The target was a DUF2283 domain-containing protein from bacteria, and the binder was a nanobody, a single antibody domain that makes contact through three loops, CDR1 to CDR3. All structures and binding changes described here were computed, not measured in a lab. Residues were numbered sequentially along each chain.

Target sequence: MKMKYYKETDSLYIDLSERTSKESLEVAPGIVIDFDENNNIVGIDIDRATQILNLSQFEIFDFPSKKMILSTV

Starting binder sequence: QVQLQESGGGLVQAGGSLRLSCAASGGTSSIATMAWFRQAPGKAREFAAGISWNDGYTDYEDSVKGRFTISRDNAKNTMYLQMNSLKPEDTAVYYCAAGLLSWNRHSLLEEAYDYWGKGTQVTVSS

Predicted starting complex, target first:
């Protein structure tokens, strides 16, 4: 699973899979779900991320993976 | 650290063809998308063609559709851009770019790409 913040659009993208997004659905204001050609969820796009989310901190507890990569600005 | 090296640029007459190559090295297992961007003199750098690493999905800017073909050789970690029926307006520096996220709605934008080559000049004379 990969996450990226897009400064130009103020978007937080969560890549749930390694598959291409083909269709999108806005399920709530500023929350878009991306689907592949088989209607599997492949991504989550949070628009206006700094207005909707608290991005001043990021906390992860009990994550099952030991391999984590963090790249910050 | 991913490194990208373009080659195959040059001078060609209108109607001619060129094939660009982009060799990727370093931590290439993390690459999920690759693309060609181009910057014409005095203009912003713009998306030209892109490819999804996993399923081979491709997308093209409208002005190159039908003339350019992007492809990848996974064994060589090399992306190609076959450019046919070249026009003077195709004159630009062509940049190879690599992104870490799967193909999504941001993949046409420069900000989607984490690694960039130095560029190769393509000049199309009339």
């Amino acid at each position: 699973m990969k996450m990226k913040y897009y400064k130009e659009t103020d978007s937080l993208y969560i890549d749930l899979s390694e598959r291409t997004s083909k269709e999108s659905l806005e399920v709530a204001p500023g929350i878009v779900i991306d689907f592949d050609e088989n209607n599997n969820i492949v991504g989550i796009d949070i628009d206006r991320a700094t207005q909707i989310l608290n991005l001043s901190q990021f906390e992860i507890f009990d994550f099952p993976s030991k391999k984590m990569i963090l790249s910050t600005v | 650290q991913v490194q990208l090296q373009e080659s195959g640029g040059g001078l060609v007459q209108a109607g001619g063809s060129l094939r660009l190559s982009c060799a990727a090295s370093g931590g290439t297992s993390s690459i999920a998308t690759m693309a060609w961007f181009r910057q014409a003199p005095g203009k912003a750098r713009e998306f030209a063609a892109g490819i999804s690493w996993n399923d081979g999905y491709t997308d093209y800017e409208d002005s190159v559709k039908g003339r350019f073909t992007i492809s990848r050789d996974n064994a060589k970690n090399t992306m190609y851009l076959q450019m046919n029926s070249l026009k003077p307006e195709d004159t630009a520096v062509y940049y190879c770019a690599a992104g870490l996220l799967s193909w999504n709605r941001h993949s046409l934008l420069e900000e989607a790409y984490d690694y960039w080559g130095k560029g190769t000049q393509v000049t199309v004379s009339s």

The starting design sat across strands and loops between the target's Lys2 and Asp45, a surface rich in both positive and negative charge. CDR3 made most of the contacts. Its Leu101 packed on Lys4, Tyr13 and Asp15, Ser102 hydrogen-bonded to Asp15, Trp103 packed on Thr20, and Arg105 formed a salt bridge with Asp45. Glu111 lay against Tyr6, and Asp114 paired with Lys4. From CDR2, Ser52 and Asp55 hydrogen-bonded to Thr20, while Tyr57 packed on Thr20 and Lys22. CDR1 added only a backbone hydrogen bond from Ser30 to Lys2. This design was the first baseline.

## Variant 1: N54A + Y113F

In CDR2, the side chain of the binder's Asn54 hydrogen-bonded to the backbone of the target's Glu18. Tyr113, late in CDR3, had no steady target contact. With both replacements, the predicted grip on the target was kept about as it was, so the baseline stayed. Ala54 only grazed Glu18, and Phe113 still touched nothing steadily. Alanine cannot make a side-chain hydrogen bond, so the lost bond was probably worth little here.

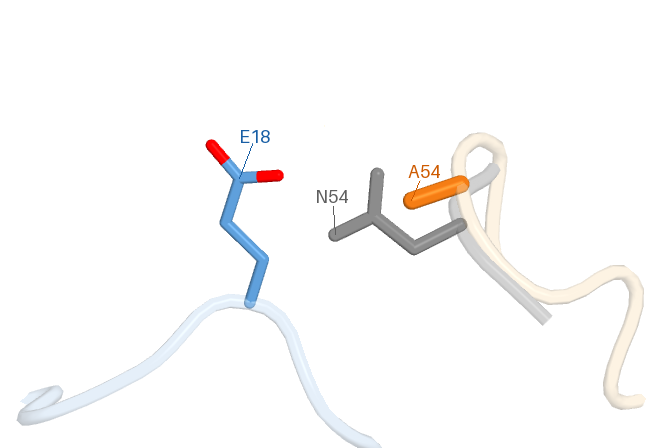
N54A, with the old side chain in gray, the new one in orange and the target's Glu18 in blue. Only one of the repeated predictions is pictured each time, with dashes for its possible hydrogen bonds; only those that persist from model to model count as bonds in the text.

## Variant 2: N54S

The same Asn54 was replaced by serine, which is smaller but still polar. Against the target, the N54S form was predicted to perform on a par with the baseline, which was retained. Ser54 lost the hydrogen bond and made only slight contact with Glu18. Elsewhere, the side chain of Ser102 gained a bond to the backbone of Arg19. As with alanine, the original bond appeared dispensable.

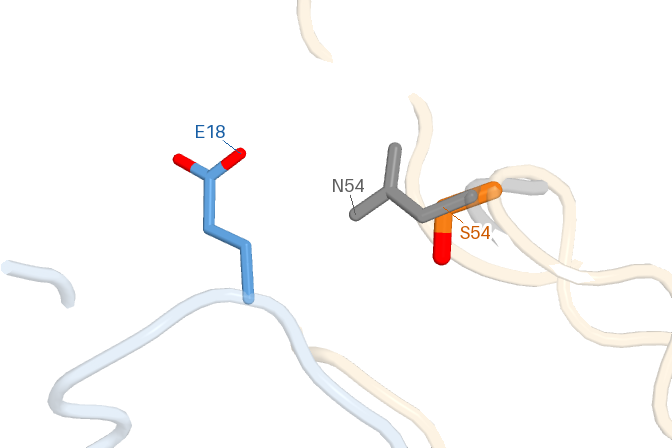
N54S beside the target's Glu18.

## Variant 3: S102P

The binder's Ser102, in CDR3, hydrogen-bonded to Asp15 through both its backbone and its side chain, and packed on Glu18. Against the baseline, S102P likely tied on binding, according to the prediction, and was not carried forward. Pro102 packed on Asp15 and Glu18 without either hydrogen bond, and Ser30 lost its bond to Lys2. New contacts from His106 to Tyr13 and from Glu111 to Lys7 may have compensated.

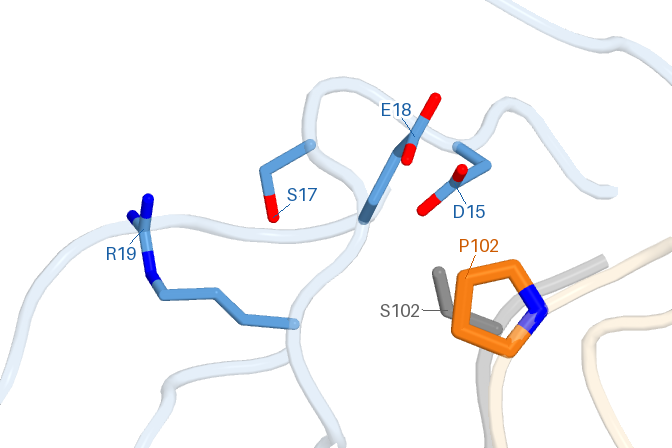
S102P among the target's Asp15, Ser17, Glu18 and Arg19.

## Variant 4: L101I

Leu101, in CDR3, packed on the target's Lys4, Tyr13 and Asp15. Isoleucine is equally greasy and the same size, but branches closer to the backbone. The computed verdict on the L101I variant was beneficial, and it became the new baseline. Ile101 kept all three contacts and added Lys2, while Glu111 gained contact with Lys7. The branched shape probably suited this spot better.

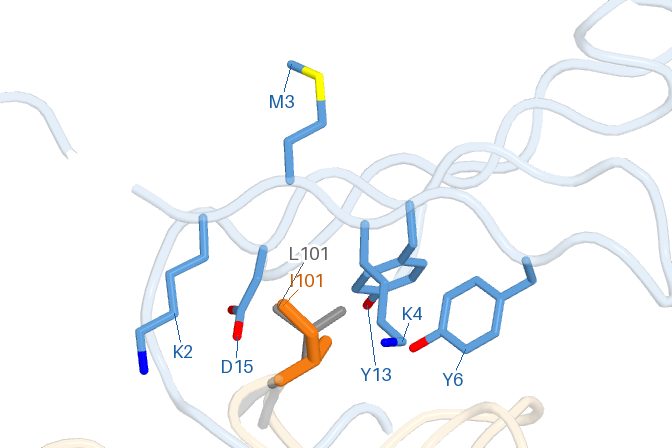
L101I among the target's Lys2, Met3, Lys4, Tyr6, Tyr13 and Asp15.

## Variant 5: S52N + N54S

In CDR2, Ser52 hydrogen-bonded to the target's Thr20, and Asn54 to the backbone of Glu18. This pair seemed to help binding, by prediction, and both replacements joined L101I in the baseline. Asn52 kept the bond to Thr20 and added one to the backbone of Glu18. Ser54 also bonded there and packed on Glu18. The longer polar side chain at 52 may have helped, since N54S alone had made no difference earlier, but S52N was never tried by itself.

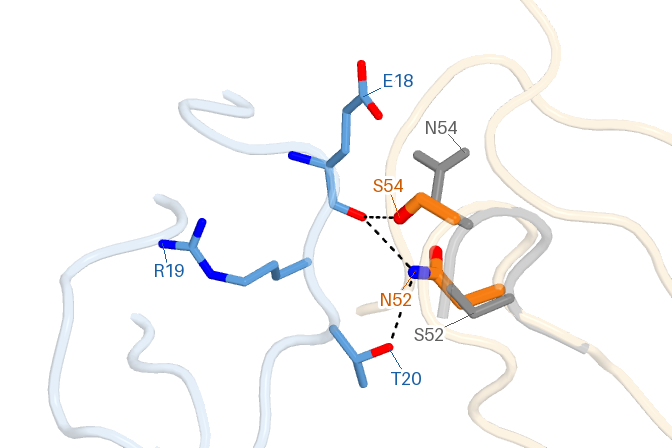
S52N and N54S beside the target's Glu18, Arg19 and Thr20.

## Variant 6: S30D + I101F

Ser30, in CDR1, held Lys2 through a backbone hydrogen bond, and Ile101 packed on Lys2, Lys4, Tyr13 and Asp15. S30D + I101F was predicted to weaken binding by a large margin, and the baseline stood. Asp30 merely brushed Lys2, with no salt bridge despite the opposite charges. Phe101 packed on Lys2, Met3, Lys4 and Asp15 but no longer on Tyr13. The bulkier ring may have fitted poorly, though the pair cannot be separated.

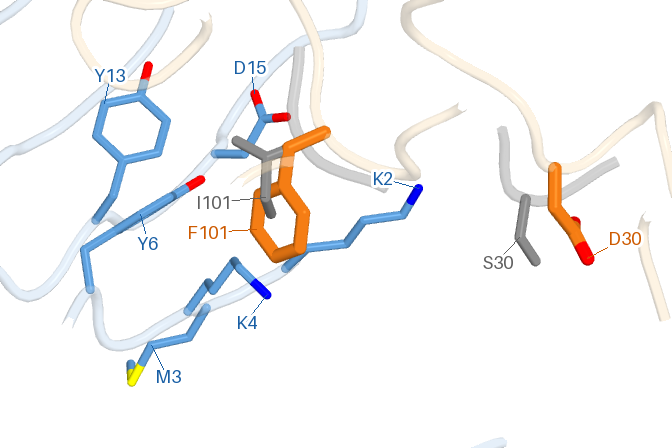
S30D and I101F among the target's Lys2, Met3, Lys4, Tyr6, Tyr13 and Asp15.

## Variant 7: S102E

In the baseline, Ser102 made backbone and side-chain hydrogen bonds to Asp15, another from its side chain to the backbone of Ser17, and packed on Glu18. With S102E, the binder's grip on the target was predicted to be greatly loosened, so the replacement was dropped. Glu102 kept the backbone bond but brought its negative charge close to Asp15. Bonds from Ser30 to Lys2 and from Asn52 to Glu18 also vanished. Repulsion between the acids is the likely reason.

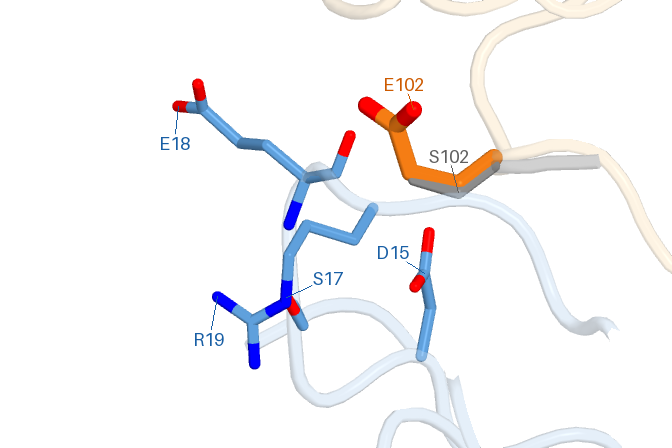
S102E among the target's Asp15, Ser17, Glu18 and Arg19.

## Variant 8: I101W + H106Q

Ile101 packed on Lys2, Lys4, Tyr13 and Asp15. His106, also in CDR3, packed on Tyr6 and Asp45 and hydrogen-bonded to Asp45. Against the target, the I101W + H106Q form was predicted to perform far worse than the baseline, which was kept. The model could not place the altered binder reliably, so there were no new contacts to interpret, and the blame cannot be divided between the two positions.

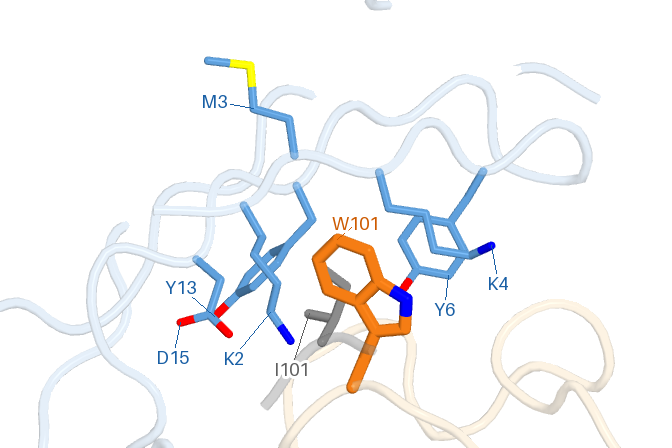
I101W among the target's Lys2, Met3, Lys4, Tyr6, Tyr13 and Asp15.

## Variant 9: Y57F + D114A

Tyr57, in CDR2, packed on Thr20 and Lys22, and Asp114, in CDR3, formed a salt bridge with Lys4. Against the baseline, Y57F + D114A likely tied on binding, as far as the prediction goes, and neither replacement was adopted. Phe57 kept both contacts, whereas Ala114 had no steady one. Phenylalanine preserves the aromatic ring, which may be what counts at 57. The salt bridge seemed to add little, unless the two effects offset each other.

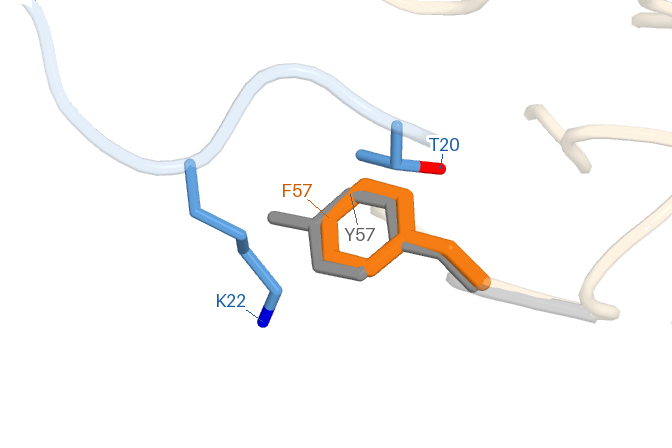
Y57F beside the target's Thr20 and Lys22.

## Variant 10: S30N

Ser30 touched Lys2 through its backbone, not its side chain. The computed verdict on the S30N variant was inconsequential, and the baseline was unchanged. Asn30 made the same backbone hydrogen bond to Lys2. Since both residues can offer that bond, the change of side chain probably had little to act on.

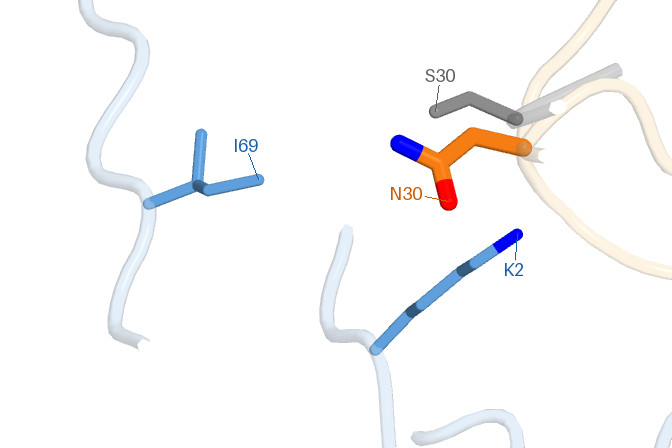
S30N beside the target's Lys2 and Ile69.

## Variant 11: I101L

This replacement put leucine back at 101, where Ile101 packed on Lys2, Lys4, Tyr13 and Asp15. I101L seemed to hurt binding, by prediction, and isoleucine was kept. Leu101 held on to Lys4, Tyr13 and Asp15 but lost Lys2. Size and polarity barely differ between the two, so side-chain shape is the likely cause, in line with the earlier L101I result.

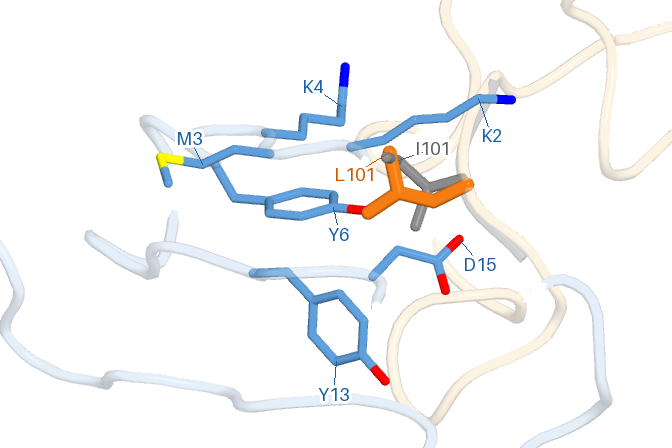
I101L among the target's Lys2, Met3, Lys4, Tyr6, Tyr13 and Asp15.

## Variant 12: A32Y + T33I

In CDR1, Ala32 made only slight contact with Lys2, and Thr33 had no steady target contact. A32Y + T33I was predicted to improve binding, and both replacements entered the baseline. Tyr32 packed on Lys2 and Glu18, while Ile33 still touched nothing steadily. In CDR3, Arg105 gained a salt bridge with Asp34 and a hydrogen bond to Ser24. The large aromatic side chain at 32 probably filled space that alanine left open, but any indirect effect of T33I was not isolated.

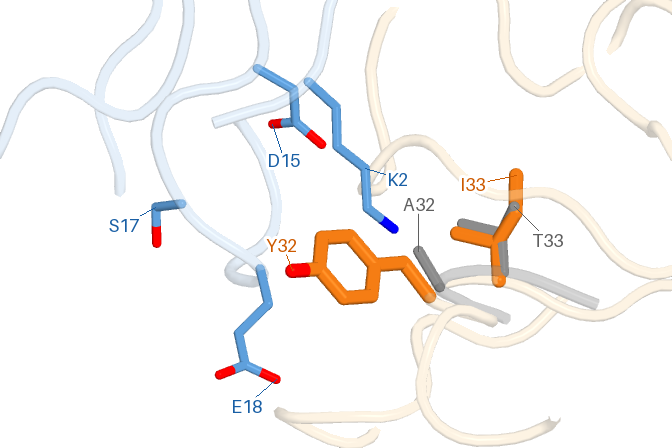
A32Y and T33I near the target's Lys2, Asp15, Ser17 and Glu18.

## Variant 13: Y57K

Tyr57 still packed on Thr20 and Lys22. With Y57K, the binder's predicted grip on the target was loosened, and tyrosine stayed. Lys57 kept Thr20 and gained a salt bridge with Glu37, but lost its packing on Lys22. Arg105 also lost its contacts with Ser24 and Asp34. Losing the aromatic ring, and placing a positive charge in a spot that had faced a lysine, probably outweighed the new salt bridge.

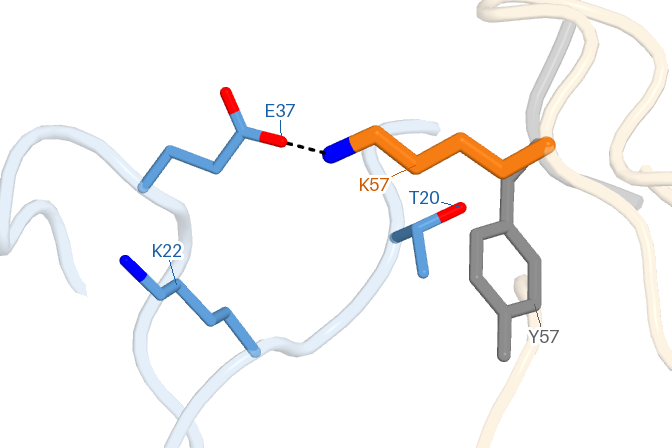
Y57K beside the target's Thr20, Lys22 and Glu37.

## Variant 14: N104V + L109M

Asn104, in CDR3, packed on Tyr13, and Leu109 lightly touched Glu8 and Thr9. Against the target, the N104V + L109M form was predicted to perform far worse than the baseline, which was retained. Yet Val104 still packed on Tyr13, and Met109 packed more fully on Glu8 and Thr9. Hydrogen bonds from Ser102 to Arg19 and from Arg105 to Ser24 were lost, but the contacts do not clearly explain so large a drop.

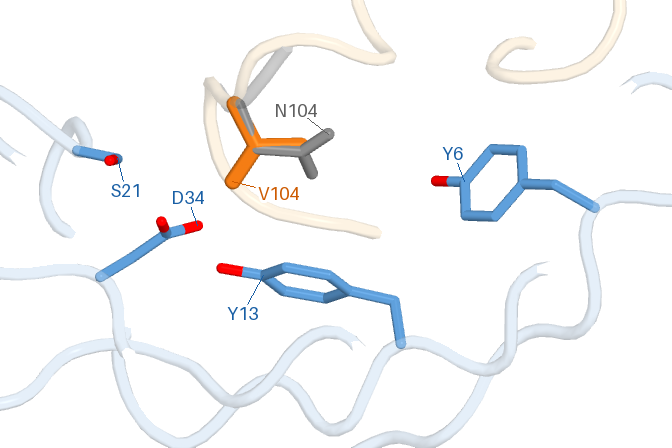
N104V among the target's Tyr6, Tyr13, Ser21 and Asp34.

## Variant 15: S102D + E111R

Ser102 hydrogen-bonded to Asp15 and to the backbones of Ser17 and Arg19. Glu111 packed on Tyr6 and Lys7, made a backbone bond to Lys4, and reached the backbones of Lys7 and Glu8 with its side chain, although Glu8 carries the same charge. Against the baseline, S102D + E111R likely lost on binding by a wide margin, the prediction suggested, and neither was kept. No reliable placement emerged. A new acid near Asp15 and a new positive charge near Lys4 and Lys7 may both have been unwelcome.

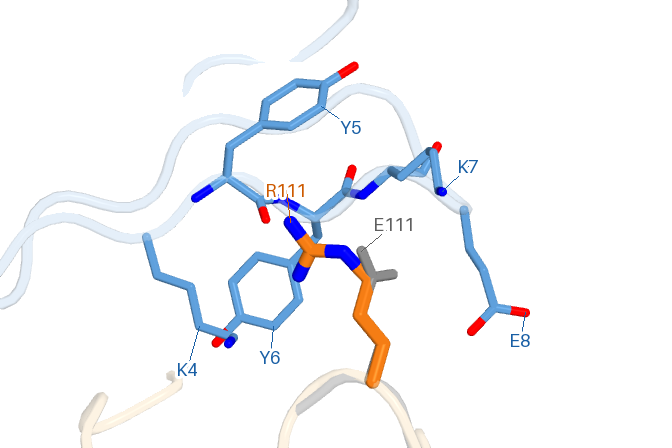
E111R, laid onto the earlier design's pose, among the target's Lys4, Tyr5, Tyr6, Lys7 and Glu8.

## Variant 16: Y32R + I101L

Tyr32 packed on Lys2 and Glu18, and Ile101 on Lys2, Lys4, Tyr13 and Asp15. The computed verdict on the Y32R + I101L variant was detrimental, and the baseline remained. Arg32 formed a salt bridge with Glu18 but sat close to the like-charged Lys2. Leu101 kept all four of isoleucine's contacts. I101L had also looked worse alone, so the share due to Y32R is uncertain.

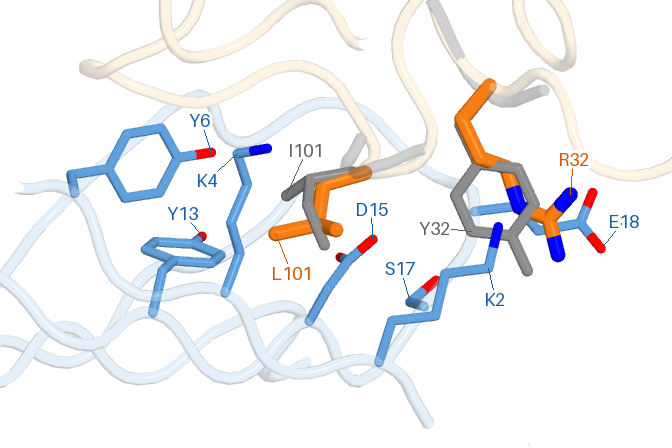
Y32R and I101L among the target's Lys2, Lys4, Tyr6, Tyr13, Asp15, Ser17 and Glu18.

## The best design

The overall best was the baseline carrying A32Y, T33I, S52N, N54S and L101I. It was predicted to bind far better than the starting design, with moderate confidence in its modelled interface.

Final binder sequence: QVQLQESGGGLVQAGGSLRLSCAASGGTSSIYIMAWFRQAPGKAREFAAGINWSDGYTDYEDSVKGRFTISRDNAKNTMYLQMNSLKPEDTAVYYCAAGLISWNRHSLLEEAYDYWGKGTQVTVSS

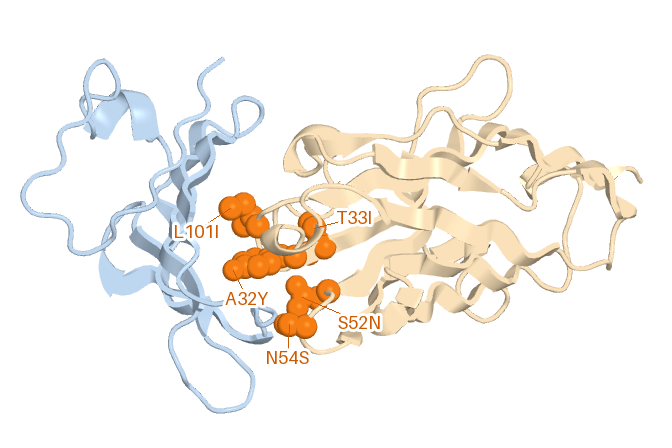
The whole final complex, with the target in pale blue, the binder in pale orange and the side chains that differ from the start as orange spheres.

## What this target wants from a binder

The predictions favored a CDR3 that set a compact, greasy side chain at 101 against Lys2, Lys4, Tyr13 and Asp15. Isoleucine beat leucine whichever way the swap was made, while phenylalanine and tryptophan appeared only in pairs that fell far behind. At 102, beside Asp15 and Glu18, a small uncharged residue was favored. Serine served well and proline tied in the starting design, but glutamate was far worse, and aspartate appeared only in a failed pair.

In CDR2, position 57 favored an aromatic residue over Thr20 and Lys22, and lysine was worse. Asparagine at 52 with serine at 54 looked useful near Glu18 and Thr20, though 54 alone was tolerant. In CDR1, tyrosine at 32 with isoleucine at 33 was favored as a pair, and position 30 accepted serine or asparagine.

Arg105, facing Asp34 and Asp45, and Glu111, near Lys4 and Lys7, matched the charges around them, but neither was tested alone. The salt bridge from Asp114 to Lys4 seemed expendable. The clearest thing to avoid was an acid at 102. More broadly, a new salt bridge was no guarantee of a gain, as lysine at 57 showed.